The target is a DUF6906 domain-containing protein from Oscillospiraceae.

Target sequence: MKHGKNPTKAQKRIIAYYKLDPADWMVSKATDKQLCLVHRYTDKIRWIDMVRIEEPRKVKATKYA

Starting binder: MSKKERLKMLERNEREADRIFEKIKKGKGISKKEIKREYRRKVRALARIVKDAGLDQYKDNVKELRKMPKTASDKKMMSALISMLGLVYDRIKQ

All structures and binding effects described here are predicted by computation, and none has been measured in a lab.

The first mutant is K76M, in binder helix 4, where the lysine rests against target I45. Computed binding goes up. The methionine keeps that contact and adds target D43, while binder M68 now reaches target W47. An uncharged, flexible chain probably suits the greasy isoleucine better. K76M becomes the baseline.

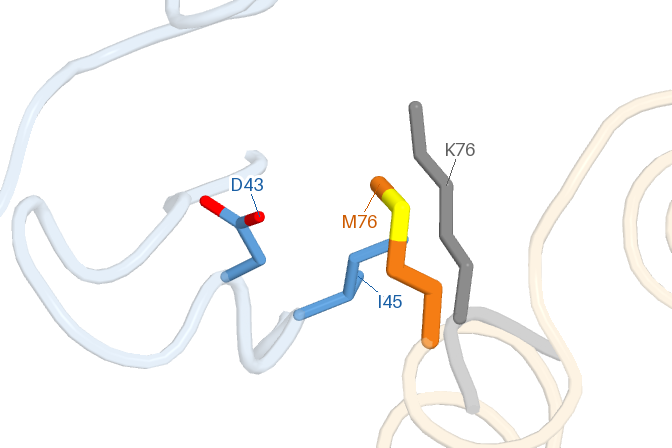
K76M beside target D43 and I45, with the old side chain in gray, the new one in orange and target residues in blue. Dashes in these pictures mark polar contacts in a single prediction; some don't hold up in repeat predictions, and the text doesn't count them.

M76Y+S79I changes that methionine again, along with binder S79, which lies against target K44 and hydrogen-bonds to the backbone of target I45. Computed binding goes down sharply, and no reliable bound arrangement emerges. Either larger side chain could crowd the target's strand. The baseline stays.

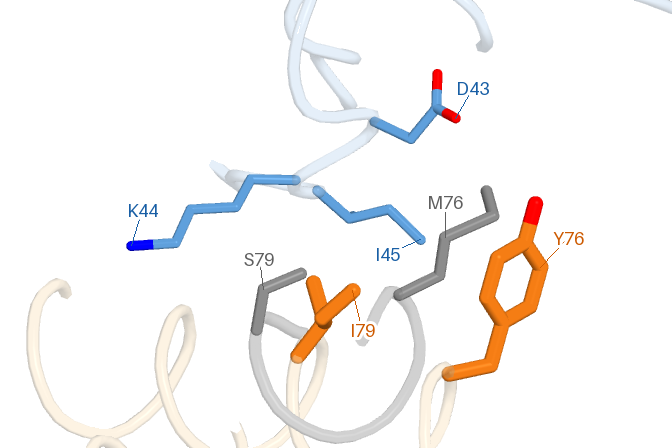
M76Y+S79I with target D43, K44 and I45.

N61Y+L65E+S79V+A80M spans helices 3 and 4. Binder N61 hydrogen-bonds to target Q34 and joins binder L65 and A80 around target W47, while binder S79 holds the target backbone. Computed binding goes far down, leaving the placement uncertain. Lost hydrogen bonds, extra bulk and a charge beside the tryptophan are all plausible causes.

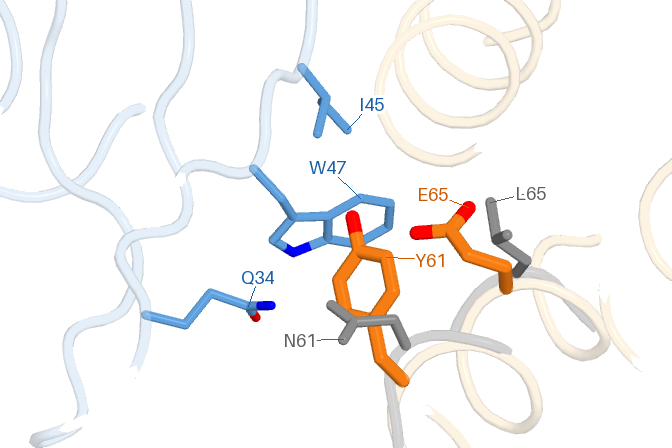
N61Y and L65E overlaid on the baseline pose, near target Q34, I45 and W47.

S79I alone replaces the serine that touches target K44 and bonds to the target backbone. This sends computed binding steeply down, with no dependable pose. Isoleucine is branched and has no hydroxyl, so the site probably needs something small, polar or both.

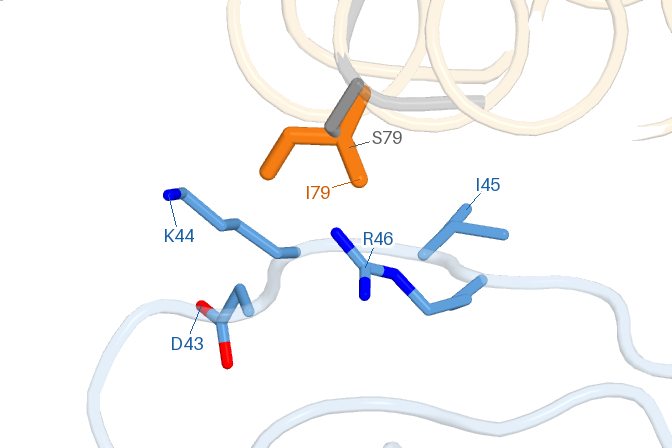
S79I overlaid on the baseline pose, along target D43 through R46.

Further along helix 4, L87W swaps a leucine that sits against target W47 and D49. Computed binding goes down a long way. The new contacts can't be trusted, but a rigid indole may simply not fit the leucine's space.

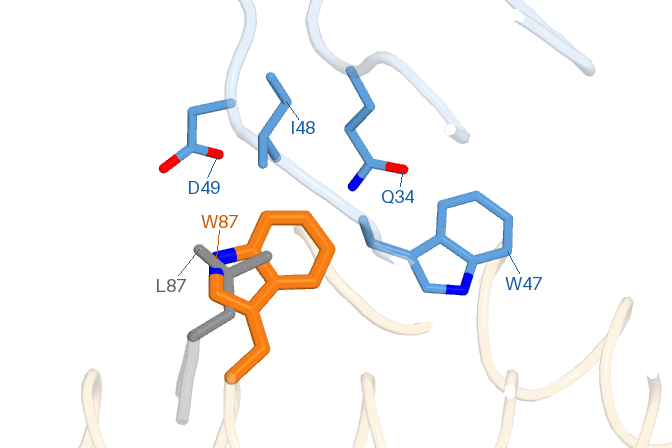
L87W with target Q34, W47, I48 and D49.

L65W+K75Y+A80F+L87N alters three binder residues that touch target W47, plus K75, which only grazes target T42. Computed binding goes down heavily, and the complex is poorly defined. I suspect the new rings at 65 and 80 overfill the space while asparagine takes away a nonpolar contact, but the effects can't be separated.

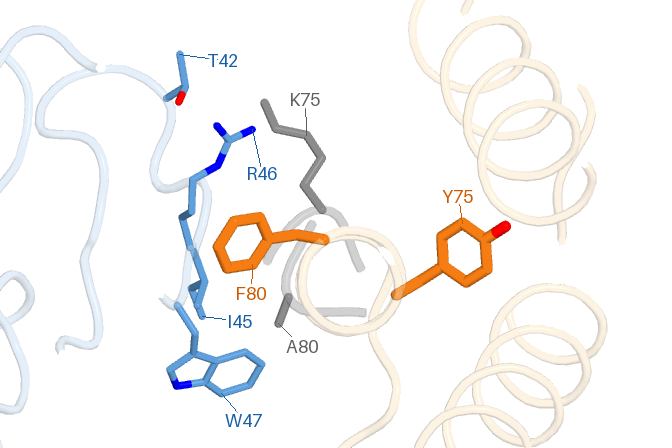
A80F and K75Y overlaid on the baseline pose, with target T42, I45, R46 and W47.

N61T+L65Y stays within helix 3, where both original residues contact target W47 and the asparagine also bonds to target Q34. Computed binding again goes far down, without a convincing pose. Threonine may be too short for that bond, and tyrosine too large for the leucine's place.

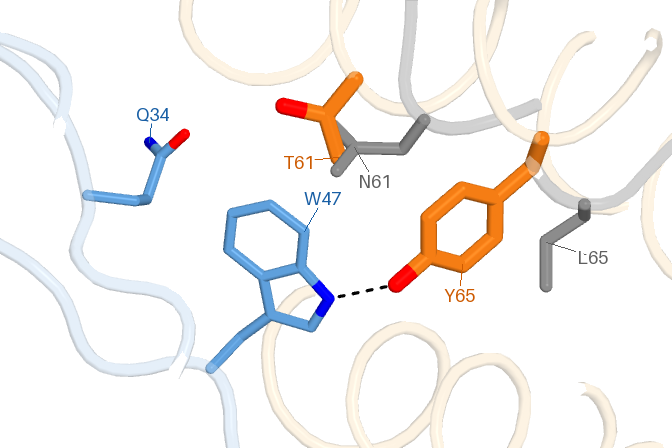
N61T+L65Y with target Q34 and W47.

A80V adds two methyl groups to an alanine nestled against target I45 and W47. That is enough for computed binding to go down sharply. The binder has no well-defined position, and the likely explanation is that helix 4 approaches the target too closely here to allow a branched side chain.

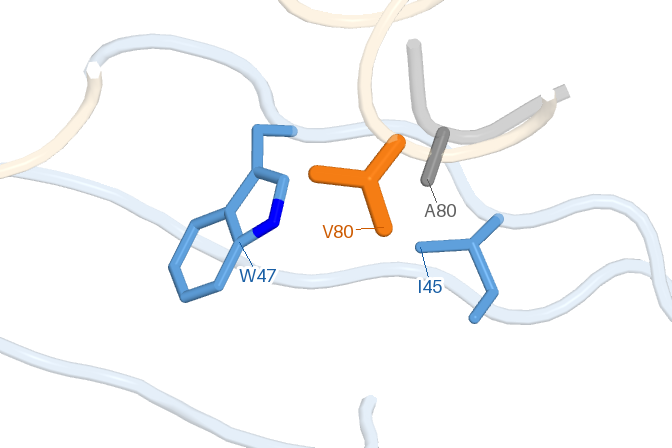
A80V beside target I45 and W47.

In E64K+L65I+S83E+M84K, the original E64 brushes target W47, and binder L65 and M84 press against it. Binder S83 hydrogen-bonds to that tryptophan's backbone and touches target R46. Computed binding goes down by a wide margin, with no credible docking. Losing the serine's bond or putting lysine in a nonpolar cluster could each be responsible.

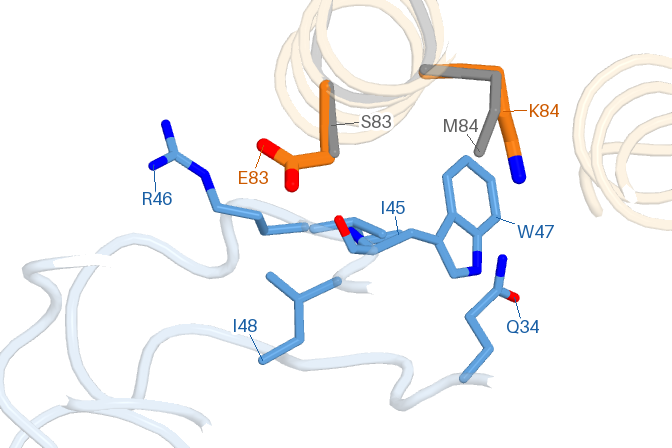
S83E and M84K overlaid on the baseline pose, with target Q34 and I45 through I48.

S79Y+L87R replaces the serine beside target K44 and I45 and the leucine beside target W47 and D49. Computed binding goes steeply down. Arginine could in principle pair with the aspartate, but no reliable pose supports that, and tyrosine is probably too large for position 79.

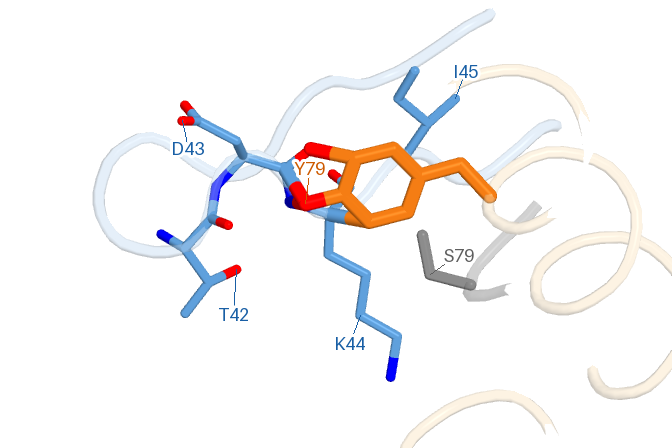
S79Y with target T42 through I45.

F21Y+Y58W+L65M+M84A involves three helices. Binder F21, in helix 1, leans on target K44, binder Y58 hydrogen-bonds to target D49, and binder L65 and M84 contact target W47. Computed binding goes down greatly and the arrangement becomes uncertain. Removing the hydroxyl at 58 and most of the side chain at 84 could both matter. The baseline still carries only K76M.

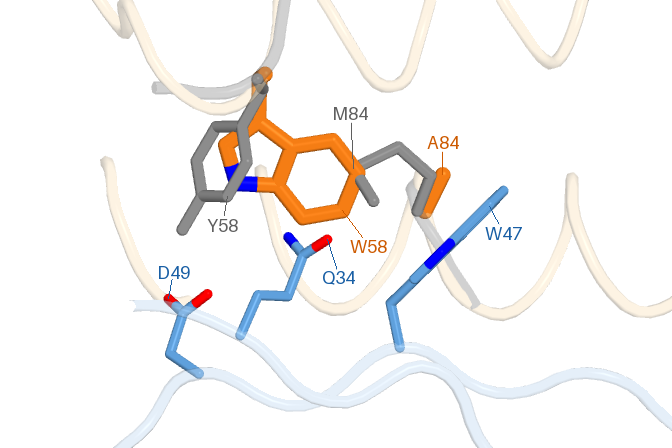
Y58W and M84A overlaid on the baseline pose, with target Q34, W47 and D49.

F21Y+K59A pairs the same ring change next to target K44 with removal of a helix 3 lysine that has no consistent target contact. Computed binding goes up substantially. Binder Y21 still lies against target K44, binder A59 stays out of contact, and binder E64 now settles onto target W47. Those contacts hardly explain so large a gain, and neither mutation can claim it alone. Both enter the baseline.

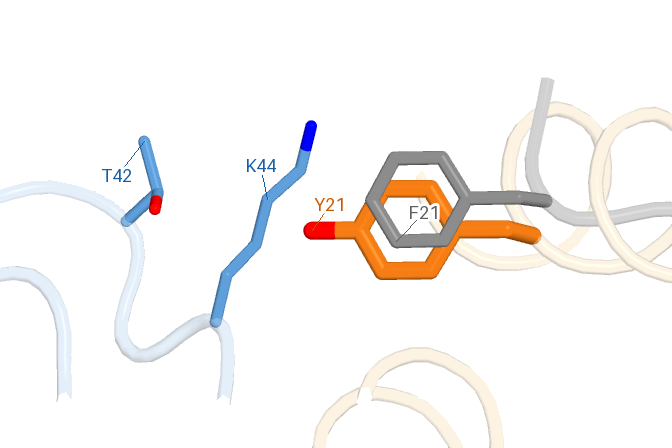
F21Y with target T42 and K44.

A80F puts a ring in place of the methyl group facing target I45 and W47. Computed binding goes far down, with no trustworthy pose. Together with A80V, this suggests there is little room beyond alanine.

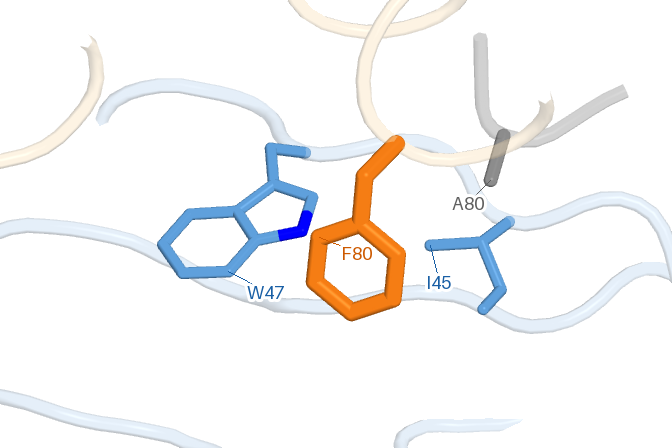
A80F beside target I45 and W47.

R12E+T71K+M77A+R91K changes residues in helices 1, 3 and 4 that make no lasting target contact, plus binder R91, which in this baseline forms a salt bridge with target D49. Computed binding goes up. Binder K91 now only skims the aspartate, while binder M68 gains contact with target I45. A subtle repacking of the helices might outweigh the lost bridge, though the cause is unresolved. All four mutations carry forward.

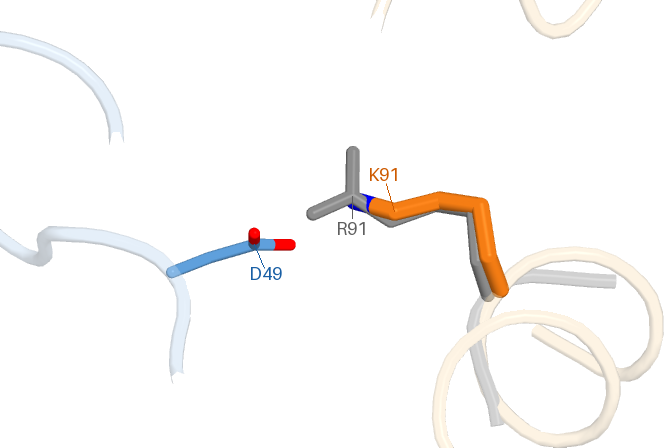
R91K with target D49.

Y21L exchanges the aromatic ring against target K44 for a branched aliphatic chain. Computed binding goes down markedly. The leucine makes no steady contact, and new interactions elsewhere don't compensate: a backbone hydrogen bond between binder Q57 and target Q34, and a salt bridge between binder E64 and target K29. Phenylalanine and tyrosine both reach the target's K44, probably because a ring offers its long side chain a broad surface.

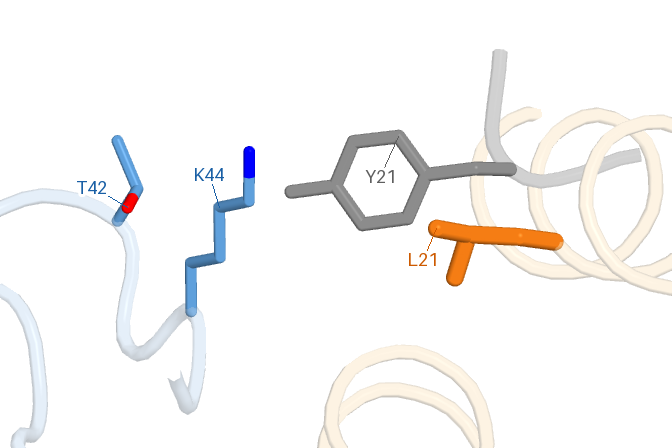
Y21L with target T42 and K44.

N61L+E64Y+K75L+K91H replaces the asparagine bonded to target Q34, the glutamate against target W47, and two lysines lightly touching target T42 and D49. Computed binding goes a long way down, and the binder can't be placed with confidence. Leucine's side chain cannot make the asparagine's hydrogen bond, which is one possible cause among several.

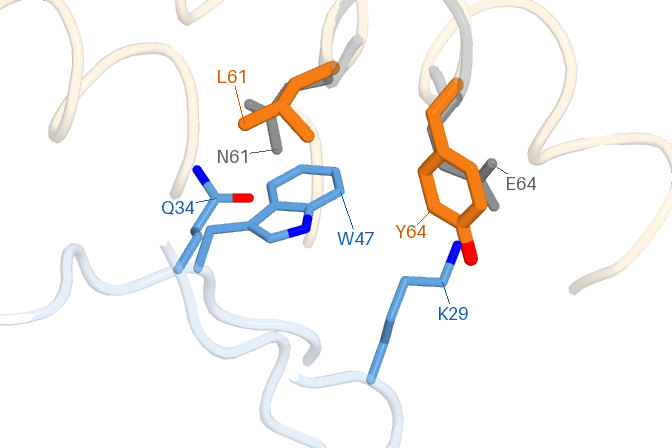
N61L and E64Y overlaid on the baseline pose, with target K29, Q34 and W47.

N61A trims just that asparagine, which contacts target Q34 and W47. Computed binding goes down strongly. Alanine still touches the tryptophan, but the hydrogen bond is gone, and binder M68 and A80 lose contact with target W47. Binder Q57 picks up target K33 and Q34, and binder Y58 also meets target Q34. The asparagine's bond may therefore help align the wider interface.

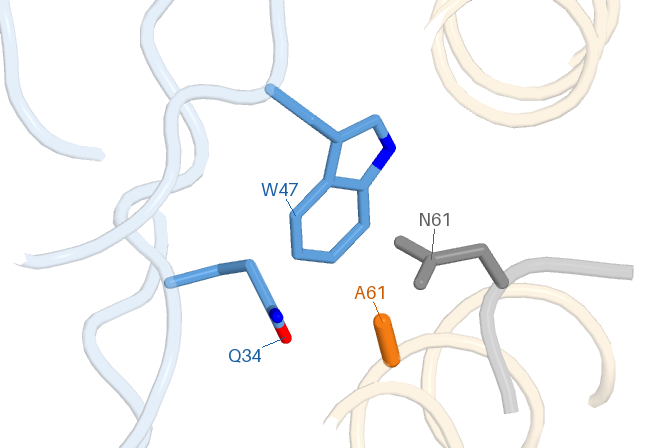
N61A with target Q34 and W47.

K4E+K8R+M76K+K91R changes two helix 1 lysines without stable target contacts, and restores the starting residues in place of M76, against target D43 and I45, and K91, at the edge of target D49. Computed binding goes down. Binder R91 regains its salt bridge, but binder K76 lacks the contact with target D43, and binder M68 leaves target W47. This mirrors K76M, so losing methionine is a reasonable suspect, although it isn't isolated here. The baseline holds.

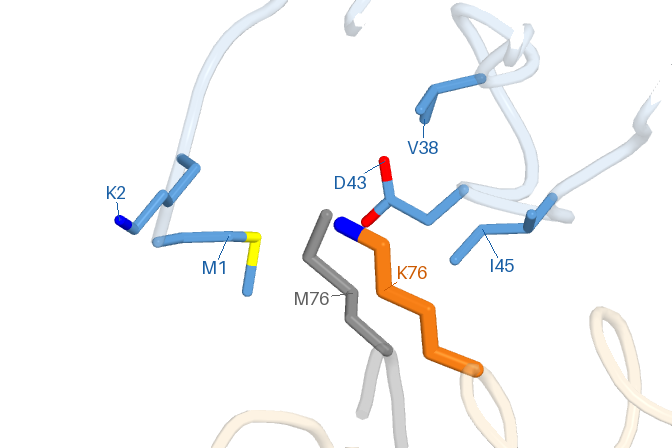
M76K with target M1, K2, V38, D43 and I45.

M76F substitutes an aromatic ring for the methionine lying on target D43 and I45. Computed binding goes down severely, with no settled pose. Hydrophobicity alone seems insufficient: methionine and lysine both give a defined complex, whereas the phenylalanine and tyrosine mutants don't, pointing to a need for a slim, flexible chain.

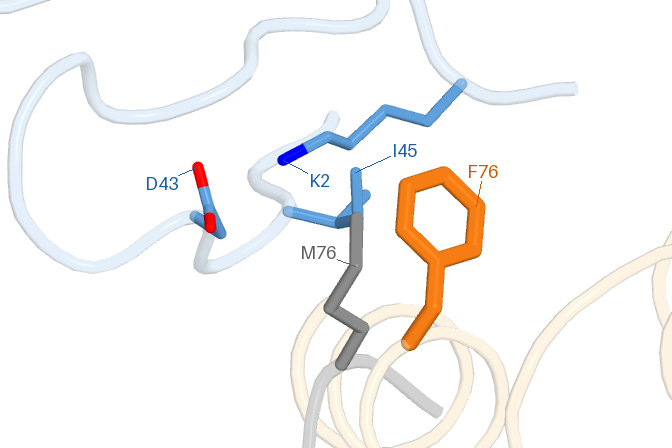
M76F with target K2, D43 and I45.

The best design overall is R12E+F21Y+K59A+T71K+K76M+M77A+R91K. Its computed binding is far above that of the starting binder, and its interface is confidently predicted.

Final binder: MSKKERLKMLEENEREADRIYEKIKKGKGISKKEIKREYRRKVRALARIVKDAGLDQYADNVKELRKMPKKASDKMAMSALISMLGLVYDKIKQ

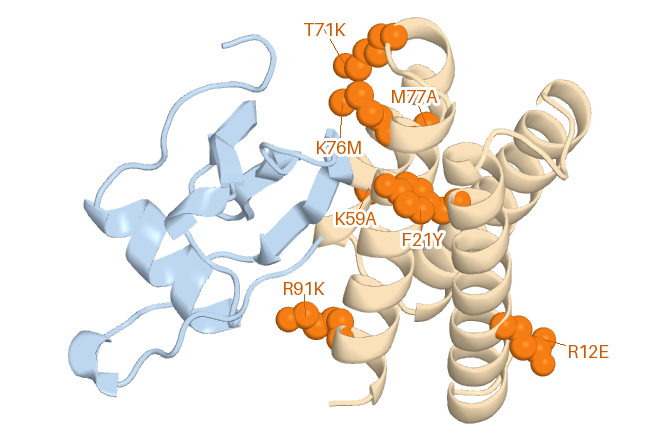
The final complex, with the target in pale blue, the binder in pale orange and side chains that differ from the start as orange spheres.

For this target, the predictions favor a binder that lays helix 4 along the target strand from D43 to W47 and surrounds target I45 and W47 with closely fitting, mostly nonpolar side chains. Binder L65, M68, M84 and L87 supply much of that surface, with E64 alongside. Binder position 80 does best as a tiny alanine, 76 as a flexible methionine, and 21 as an aromatic ring against target K44.

The predictions also favor keeping the binder's polar anchors: S79 and S83 for the target backbone, N61 for target Q34 and Y58 for target D49. Single mutants support S79 and N61, while S83 and Y58 change only in combinations. A salt bridge from binder position 91 appears dispensable. Avoid added bulk at binder positions 79, 80 and 87, a ring at 76, loss of the ring at 21, and trading those hydrogen bonds for nonpolar side chains.